A tryptophan on a short helix is the most distinctive residue of this site on YceD, the large ribosomal RNA subunit accumulation protein of Pseudomonadota. An aspartate lies just before the helix, and two loop segments run nearby, one from the N-terminus and one carrying a glutamate and a proline.

Target sequence, possibly one domain of the protein: MSGGLPTSIDPIWLADQETHLSGTIPLKRMTRLVAGCRSDAGEASVDLQFRSEPNGERRSVRGRIEASVETTCERCLESMTLPLVAEIDMVIVTPEQVSVMDEHEDLLVAEGPMVLSELAENELILAMPMIPMHPLDKCPASELLKEQGIEKEKGQDGAKAESPFAKLAELKRSDR

Starting nanobody: EVQLVESGGGLVQAGGSLRLSCVASGILLEDISMAWYRQPPGNERDWVATIYDDYPRYADSVKGRFTVSRDNAKNTLYLQMNSLEPEDTATYYCWDMVNNIWGQGTLVTVSS

In silico complex, binder last:
């Protein structure tokens, strides 16, 4: 158990117990999330309420998962702290139930236990912007690029057209 | 250090029974939730059963045939498998859900 949270959870069992999970998970356990980041220091906060309608007819989870990650601004290539917030509002189903669910429901597909940090990591990755950048008024390169007349994009964006994580991974490998 | 060692696997005919054991060291089973998984040959690991503070849950494919339990005095998790079918053939693993530690597995082969 870390940060007051279990390592693994069973969403169906948690929903049947109507459990409230609240605590933190170290970012170093979220290796996919932080692979493109400059640091794996810090923690993600998790606040999830599980619910079940009578007789288990409908199981759900609501809440939020938050973290701040140290990544690279794609505009200026300097370090940035990026807040991530994943709002959670999902119906918990088994694999067999997926085909009969309304297509507009956000689903958490589970039958047995899952690793909580992997669930949280997946949601935080989905919250990651494809092109992380400082706000324009706080980016060091904005004034320098205007002074040099090179504010038009370079080829940096073309290198990441197929995968945002491939771009971040290349930057992390060059950053000792 | 937490270690898990499974035993009790073997060859059995369809309709037969086996009891698997998972002996834990370095942690008390009474303080954690534990699970059984199985990996059929050439396939991914599938969930079999979990026990939460003596409250078990089972995969649909094994309900009514398998029973998970634990003996806190022996620090051992059990899986009683009855009415075995050839599709139950797999390597069976116990899993410490709290520390994310797996045992080495024990092979169960069910012949028709």
């Amino acid at each position: 158990m870390s940060g007051g949270l279990p390592t693994s959870i069973d969403p169906i069992w948690l929903a049947d117990q109507e459990t409230h999970l609240s605590g933190t998970i170290p970012l170093k356990r979220m290796t996919r999330l932080v692979a493109g980041c400059r640091s794996d220091a810090g923690e993600a906060s998790v606040d999830l309420q599980f619910r079940s309608e009578p007789n288990g007819e409908r199981r759900s989870v609501r809440g939020r998962i938050e973290a701040s990650v140290e990544t690279t601004c794609e505009r200026c290539l300097e370090s940035m702290t990026l807040p991530l917030v994943a709002e959670i509002d999902m119906v918990i189903v088994t694999p067999e139930q997926v085909s009969v669910m309304d297509e507009h429901e956000d689903l958490l597909v589970a039958e047995g236990p899952m690793v909580l940090s992997e669930l949280a990591e997946n949601e935080l990755i989905l919250a990651m912007p494809m092109i992380p950048m400082h706000p324009l008024d706080k980016c060091p390169a904005s004034e320098l690029l205007k002074e040099q007349g090179i504010e038009k994009e370079k080829g940096q964006d073309g290198a990441k057209a197929e995968s945002p994580f491939a771009k971040l991974a290349e930057l992390k490998r060059s950053d000792r | 250090e937490v270690q898990l060692v499974e035993s009790g696997g073997g060859l059995v005919q369809a309709g037969g029974s086996l009891r698997l054991s998972c002996v834990a060291s370095g942690i008390l089973l009474e303080d954690i939730s534990m699970a059984w998984y199985r990996q059929p040959p050439g396939n991914e690991r599938d969930w079999v059963a979990t026990i939460y503070d003596d409250y078990p849950r089972y995969a649909d494919s094994v309900k009514g045939r398998f029973t998970v339990s634990r003996d806190n005095a022996k620090n051992t998790l059990y899986l009683q498998m009855n009415s075995l079918e050839p599709e139950d053939t797999a390597t069976y693993y116990c899993w410490d859900m709290v520390n994310n530690i797996w045992g080495q597995g024990t092979l169960v082969t069910v012949s028709s």

Residues are numbered sequentially along each chain, without an antibody numbering scheme. All structures and binding outcomes here were predicted by computer, and none was measured.

In the starting model, the nanobody's CDR2 faced target Asp10 and Trp13, while CDR3 lay along target Thr7 and Ser8. Framework residues Tyr37 and Trp47 met the target loop around Pro113.

## Trial 1: Positions 55, 95 and 98

The first trial made the changes Y55F+W95M+V98N. Tyr55 in CDR2 had rested against target Trp13. In CDR3, Trp95 had covered target Ser8, Pro113 and Val115, and the backbone of Val98 had formed a hydrogen bond with target Thr7.

Predicted affinity increased greatly, and all three changes were kept. Phe55 still lay against the tryptophan, whereas Met95 only grazed target Ser8. Asn98 added a backbone-to-backbone hydrogen bond with target Thr7, and binder Met97 reached target Ile9. Binder Tyr52 lost its hydrogen bond to target Asp10, but binder Asp60 no longer sat near the like charge of target Glu111. Removing the bulky Trp95 may have let CDR3 settle closer to the target strand, although no single change could be credited.

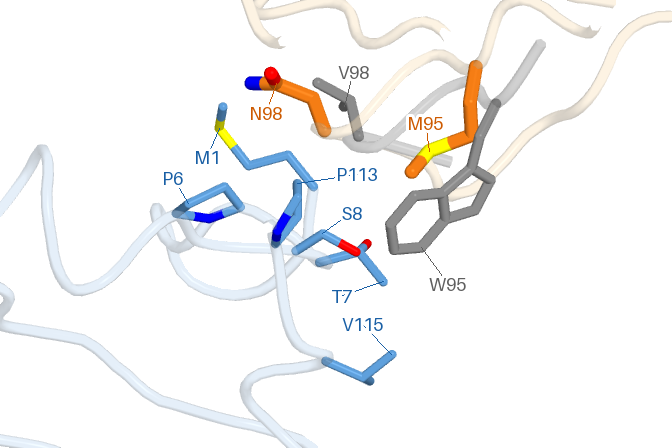
V98N and W95M near target Thr7, Ser8, Pro113 and Val115, with old side chains in gray, new ones in orange and target residues in blue. Here and below, any dashes link polar atoms that lie close in one sampled model; the description keeps to bonds found in a majority of the models.

## Trial 2: A leucine in CDR1

L29I moved the branch point of a CDR1 side chain that had made no lasting contact with the target.

The variant was a better predicted binder and became the best design so far. Ile29 also stayed clear of the target, so the contacts did not explain the gain. An effect on the shape of the loop was possible.

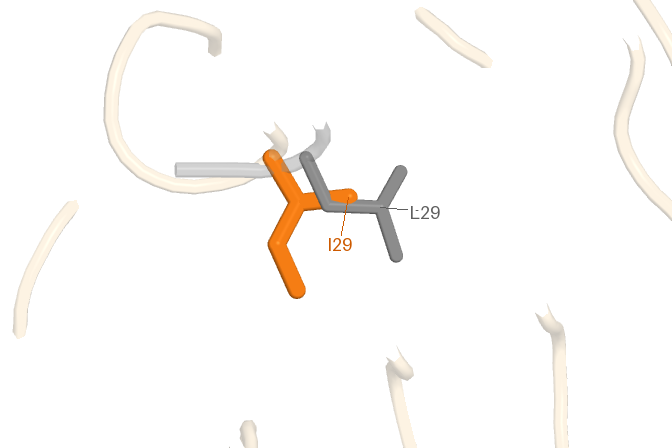
L29I, with no target residue near enough to be drawn.

## Trial 3: Positions 52 and 59

Y52G+A59K altered two CDR2 residues. Tyr52 had leaned on target Trp13, while Ala59 had no regular partner on the target.

Together they were predicted to improve binding, and both were carried forward. Lys59 formed a salt bridge with target Glu111. Gly52 hardly met target Trp13, but binder Thr50 now packed against that ring, and binder Met97 against target Asp10. The new charge pair may have helped, as may the room left for neighboring residues to approach the target; this trial could not separate the two.

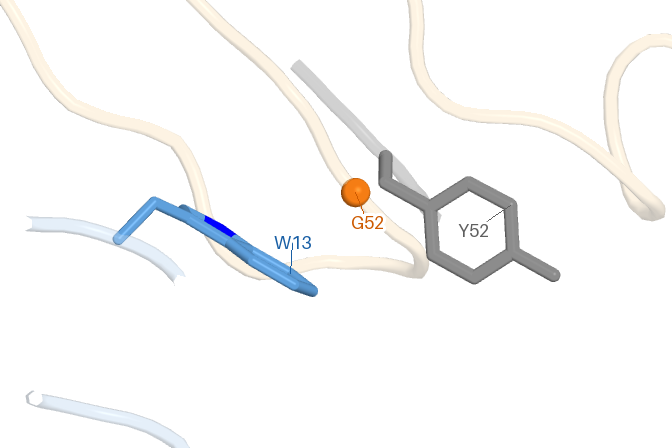
Y52G beside target Trp13.

## Trial 4: Positions 52, 57 and 97

Next came G52D+R57N+M97F. Gly52 had only brushed target Trp13. Arg57 in CDR2 had made a salt bridge with target Asp10, lain against Ile12 and Trp13, and hydrogen-bonded to the backbone of Glu111. Met97 had paired its backbone with target Thr7 and Ser8 while packing against Ser8, Ile9, Asp10 and Pro113.

The combination was predicted to impair binding severely and was dropped. No reliable bound arrangement emerged. Losing a positive charge and adding a negative one near target Asp10 was a plausible cause, as was replacing flexible methionine with a rigid ring.

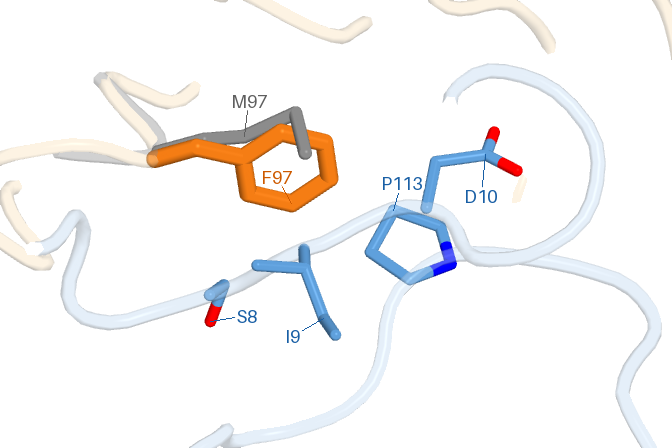
M97F, overlaid on the earlier design's pose, with target Ser8, Ile9, Asp10 and Pro113.

## Trial 5: Positions 57 and 100

R57G+N100F removed the arginine side chain that had paired with target Asp10. It also replaced CDR3 Asn100, which had touched target Thr7 and hydrogen-bonded to Ser8.

Predicted affinity fell sharply, and the pair was discarded. The nanobody could not be placed on the target with confidence. Glycine offers no salt bridge and phenylalanine no side-chain hydrogen bond, so either loss could have mattered.

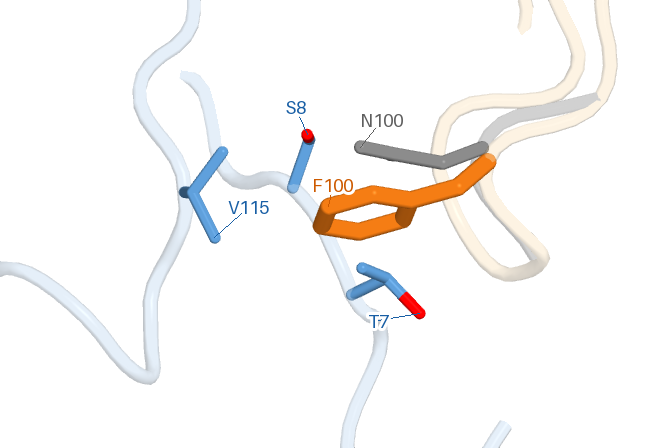
N100F, superimposed on the earlier design's pose, near target Thr7, Ser8 and Val115.

## Trial 6: Two rings in CDR2

G52Y+D53W put aromatic side chains at adjacent positions where glycine and aspartate had only skimmed target Trp13.

This variant was predicted to bind more weakly than the best design so far and was not kept. Tyr52 hydrogen-bonded to the backbone of target Asp10 and packed against Asp10, Trp13 and Leu14, while Trp53 also met Trp13. However, binder Thr50 lost touch with target Trp13, binder Phe55 with target Gln17, and binder Met97 with target Asp10. The rings seemed to gain their contacts at their neighbors' expense.

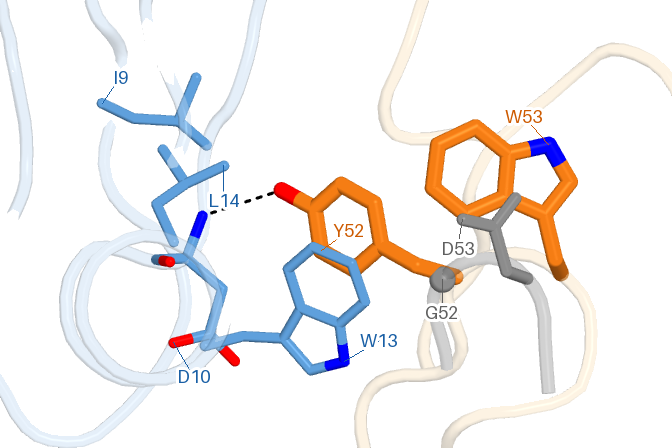
G52Y and D53W with target Ile9, Asp10, Trp13 and Leu14.

## Trial 7: Positions 55, 97 and 100

F55A+M97L+N100R spanned CDR2 and CDR3. Phe55 had lain against target Trp13 and Gln17, with a hydrogen bond from its backbone to Trp13. Met97 had bridged the target's N-terminal strand and Pro113, and Asn100 had met target Thr7 and Ser8.

The result was a far poorer predicted binder and was set aside. The nanobody shifted on the target, and none of the new residues held a stable contact. Disturbing both loops at once probably left too little to anchor the original pose.

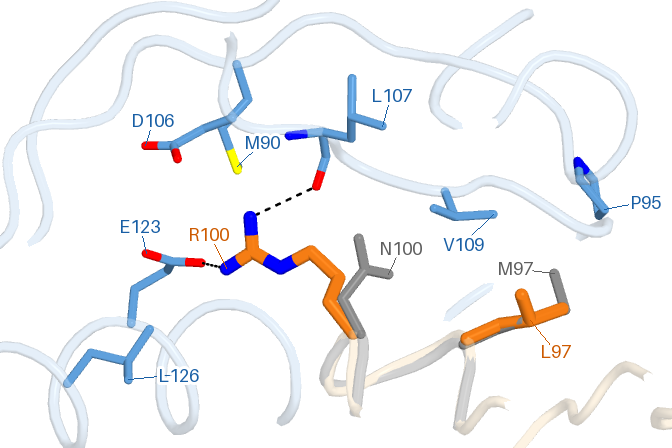
M97L and N100R, with the old binder laid onto the new pose, among target residues including Met90, Asp106, Leu107 and Glu123.

## Trial 8: Tyrosine at 57

R57Y was tested alone. The arginine had linked target Asp10, Ile12 and Trp13 with the backbone of Glu111.

This change was predicted to be very harmful, so Arg57 stayed. The model found no trustworthy pose. Tyrosine can pack and donate a hydrogen bond, but it cannot form a salt bridge. Arginine's positive charge and long reach therefore appeared important, consistent with the earlier variants carrying asparagine or glycine here.

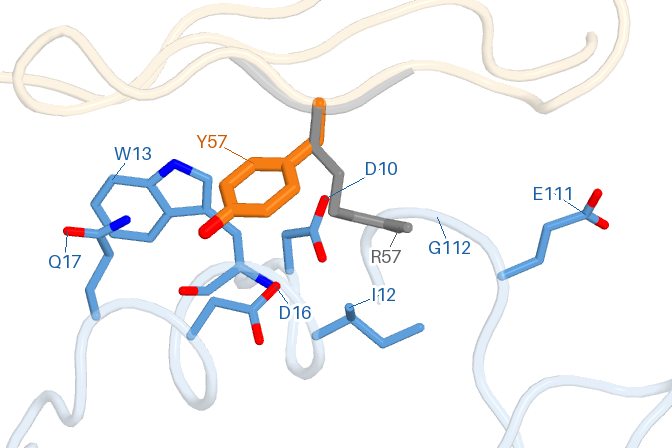
R57Y, placed on the earlier design's pose, with target residues including Asp10, Ile12, Trp13 and Glu111.

## Trial 9: Serine at 97

M97S shortened the CDR3 residue that had nestled among target Ser8, Ile9, Asp10 and Pro113 while pairing its backbone with Thr7 and Ser8.

A large decrease in predicted affinity followed, and the methionine was retained. The bound position became uncertain. Serine has the same backbone groups, which pointed to the lost side-chain packing as the cause. The earlier phenylalanine and leucine variants hinted that greasy bulk alone might not suffice, though both carried other changes.

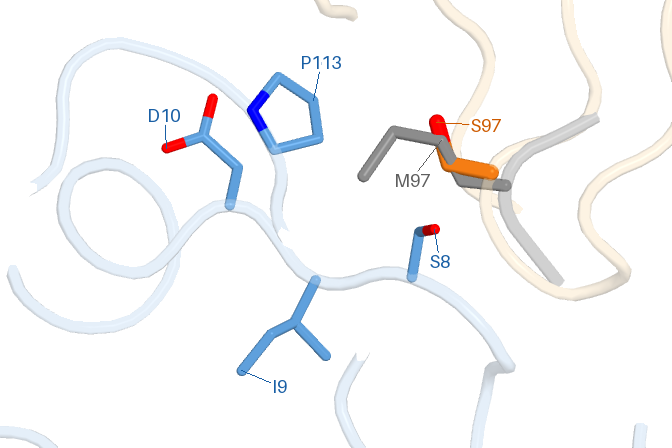
M97S, overlaid on the earlier design's pose, beside target Ser8, Ile9, Asp10 and Pro113.

## Trial 10: Phenylalanine at 52

G52F added a single ring where glycine had made only glancing contact with target Trp13.

The variant was predicted to bind much more weakly, and Gly52 remained. Phe52 packed against target Asp10 and Trp13, but binder Thr50 lost its packing with both and its hydrogen bond to Asp10. As with tyrosine here, the ring apparently competed with Thr50 for the same surface. This supported the idea that Y52G had helped by making room.

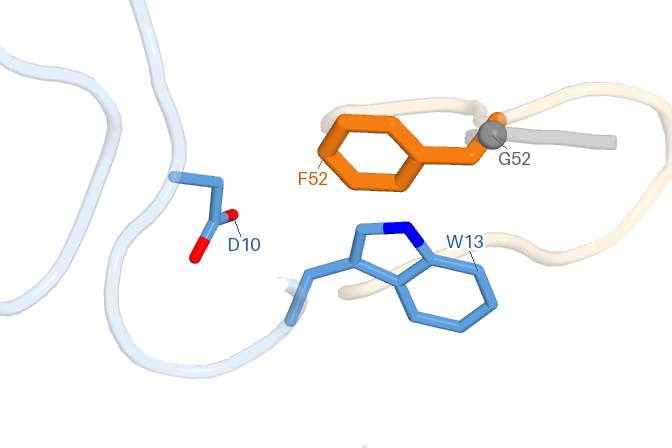
G52F next to target Asp10 and Trp13.

## Trial 11: Three CDR2 positions

T50Y+R57W+K59R altered the polar contacts of CDR2. Thr50 had hydrogen-bonded to target Asp10 and touched Trp13. Arg57 had formed a salt bridge with target Asp10, and Lys59 with target Glu111.

Predicted affinity decreased steeply, and the changes were dropped. No convincing complex was modelled. Two large rings had replaced polar partners of the target aspartate, which could account for the result and left the effect of K59R unknown.

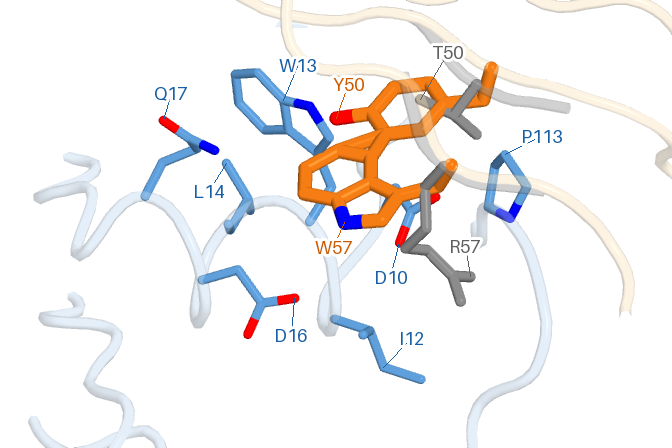
R57W and T50Y, superimposed on the earlier design's pose, with target residues including Asp10, Ile12, Trp13 and Pro113.

## Trial 12: Positions 50, 53 and 100

In T50F+D53S+N100A, the outgoing Thr50 had hydrogen-bonded to target Asp10, Asp53 had grazed target Trp13, and Asn100 had hydrogen-bonded to target Ser8.

The set was predicted to impair binding greatly and was not adopted. Phe50 packed against target Asp10, Gly112 and Pro113 but left Trp13. Ser53 still only brushed the tryptophan, and Ala100 still touched target Thr7. Both hydrogen bonds were gone, and binder Phe55 and Arg57 each lost part of their hold on the target helix. The larger residue at 50 may have pushed CDR2 out of place.

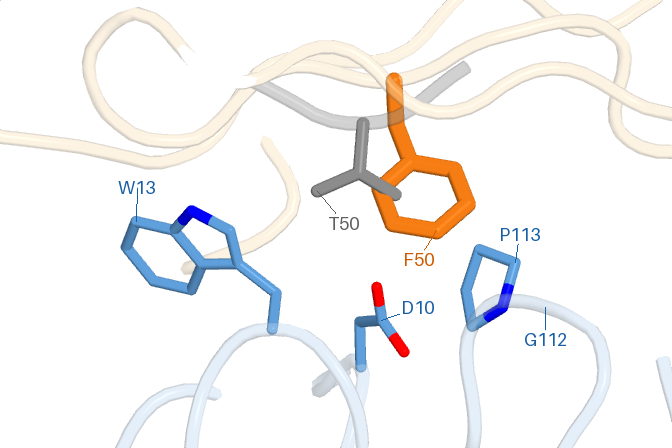
T50F with target Asp10, Trp13, Gly112 and Pro113.

## Trial 13: Arginine at 99

N99R lengthened a CDR3 residue that had hydrogen-bonded to the backbone of target Met1.

The change was predicted to be harmless but brought no clear gain, so Asn99 stayed. Arg99 gave up that bond and only skimmed target Thr7. Chain ends are often mobile, which may explain why the lost contact counted for little.

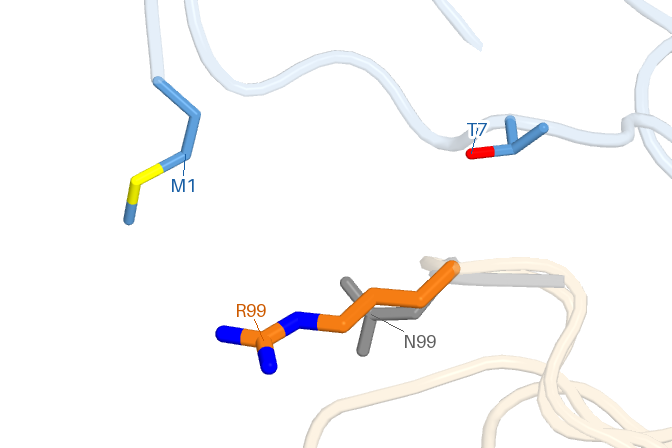
N99R near target Met1 and Thr7.

## Trial 14: Positions 52 and 98

G52Y+N98D combined a CDR2 ring with a CDR3 negative charge. Gly52 had scarcely met target Trp13, while Asn98 had rested on target Pro6 and bonded to Thr7 through its backbone.

This was a much poorer predicted binder and was discarded. Asp98 kept the bonds to target Thr7 but traded Pro6 for Met1. Tyr52 engaged target Asp10 and Trp13, and binder Thr50, Phe55 and Met97 lost the same contacts as in trial 6. Crowding at 52 was again a likely contributor, and the aspartate's share could not be isolated.

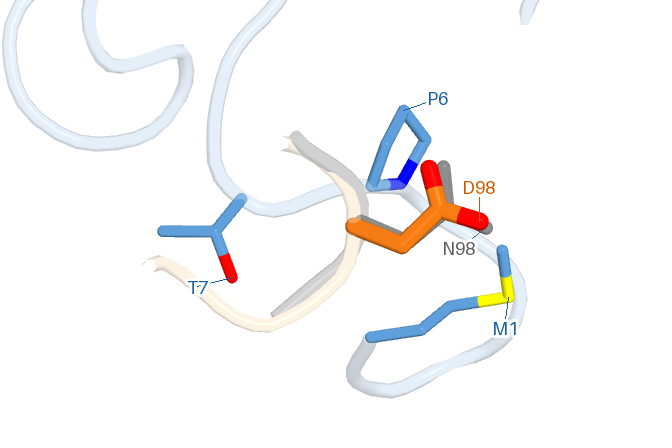
N98D alongside target Met1, Pro6 and Thr7.

## Trial 15: A hydroxyl at 55

F55Y restored the starting residue at a position where phenylalanine had lain against target Trp13 and Gln17.

Predicted affinity was essentially unchanged, and Phe55 was kept. Tyr55 made the same contacts, including the hydrogen bond from its backbone to target Trp13. The hydroxyl appeared to matter little, suggesting that the gain in trial 1 had come mainly from the CDR3 changes.

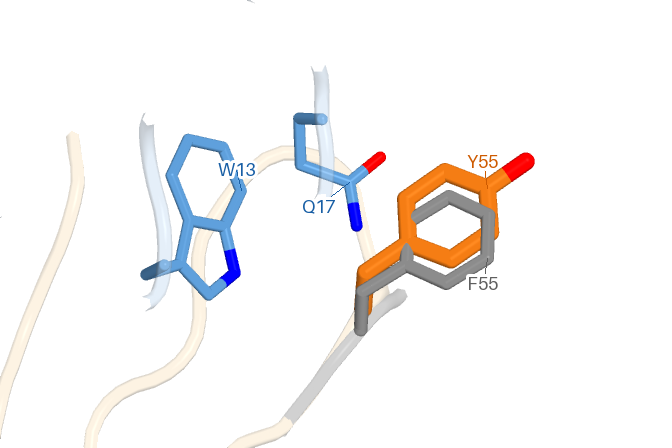
F55Y against target Trp13 and Gln17.

## Trial 16: Positions 50, 98 and 100

T50I+N98Y+N100Q replaced three small polar residues. Thr50 had contacted target Asp10 and Trp13, Asn98 target Pro6 and Thr7, and Asn100 target Thr7 and Ser8.

The variant was predicted to bind more weakly and was not carried forward. Tyr98 spread over target Gly4, Leu5 and Pro6, and binder Asp53 gained contact with target Trp13. Yet Ile50 lost the hydrogen bond to target Asp10 and turned to Gly112 and Pro113, while Gln100 made no bond to target Ser8. Binder Phe55 and Arg57 loosened as in trial 12. Extra contact near the target's N-terminus apparently did not offset these losses.

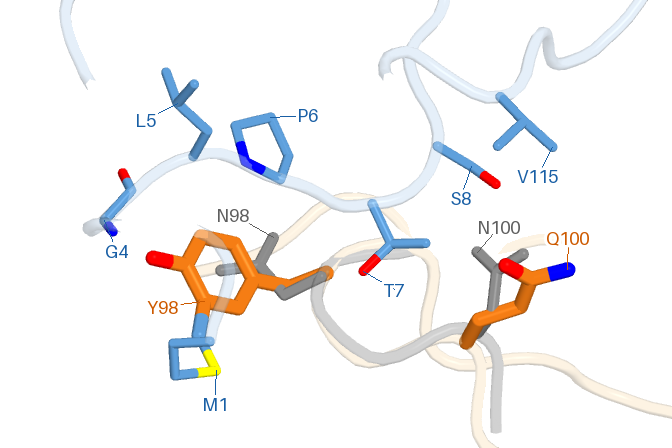
N98Y and N100Q with target residues including Gly4, Leu5, Pro6, Thr7 and Ser8.

## The resulting design

The best design overall came from trial 3 and carried L29I+Y52G+Y55F+A59K+W95M+V98N. It was predicted to bind far more tightly than the starting nanobody, and its interface was modelled with confidence, although binder Asp60 lay near the like charge of target Glu96.

Final sequence: EVQLVESGGGLVQAGGSLRLSCVASGILIEDISMAWYRQPPGNERDWVATIGDDFPRYKDSVKGRFTVSRDNAKNTLYLQMNSLEPEDTATYYCMDMNNNIWGQGTLVTVSS

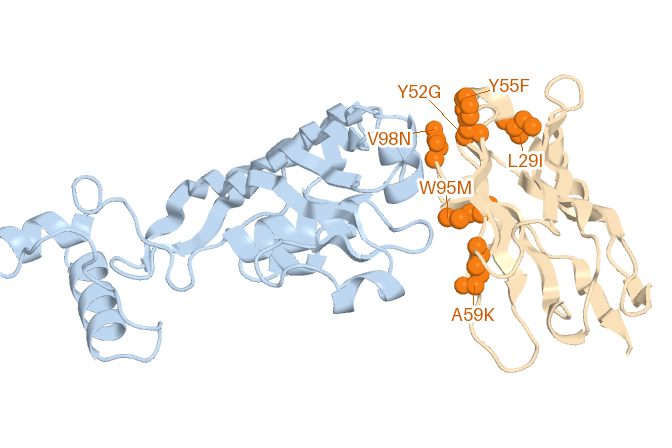
The whole final complex, with the target in pale blue, the binder in pale orange and side chains that differ from the start as orange spheres.

## What the target wanted

The clearest predicted preferences were for a long, positively charged arginine at binder position 57, paired with target Asp10, and a flexible methionine at 97, packed between the target's N-terminal strand and Pro113. Around target Asp10 and Trp13, the predictions favored a small hydrogen-bonding threonine at 50, glycine at 52 to leave it room, and either phenylalanine or tyrosine at 55.

With less direct evidence, they favored lysine at 59 opposite target Glu111, methionine over tryptophan at 95, and asparagines at 98 and 100 along target Thr7 and Ser8. Position 99 tolerated arginine, and isoleucine was preferred at 29 for no evident reason. Framework Tyr37 and Trp47 covered target Pro113 but were never varied.

The predictions argued against replacing Arg57, shortening Met97, or putting rings at 52, and probably against larger nonpolar residues at 50. Added bulk beside the target tryptophan repeatedly made new contacts while displacing ones that seemed to matter more.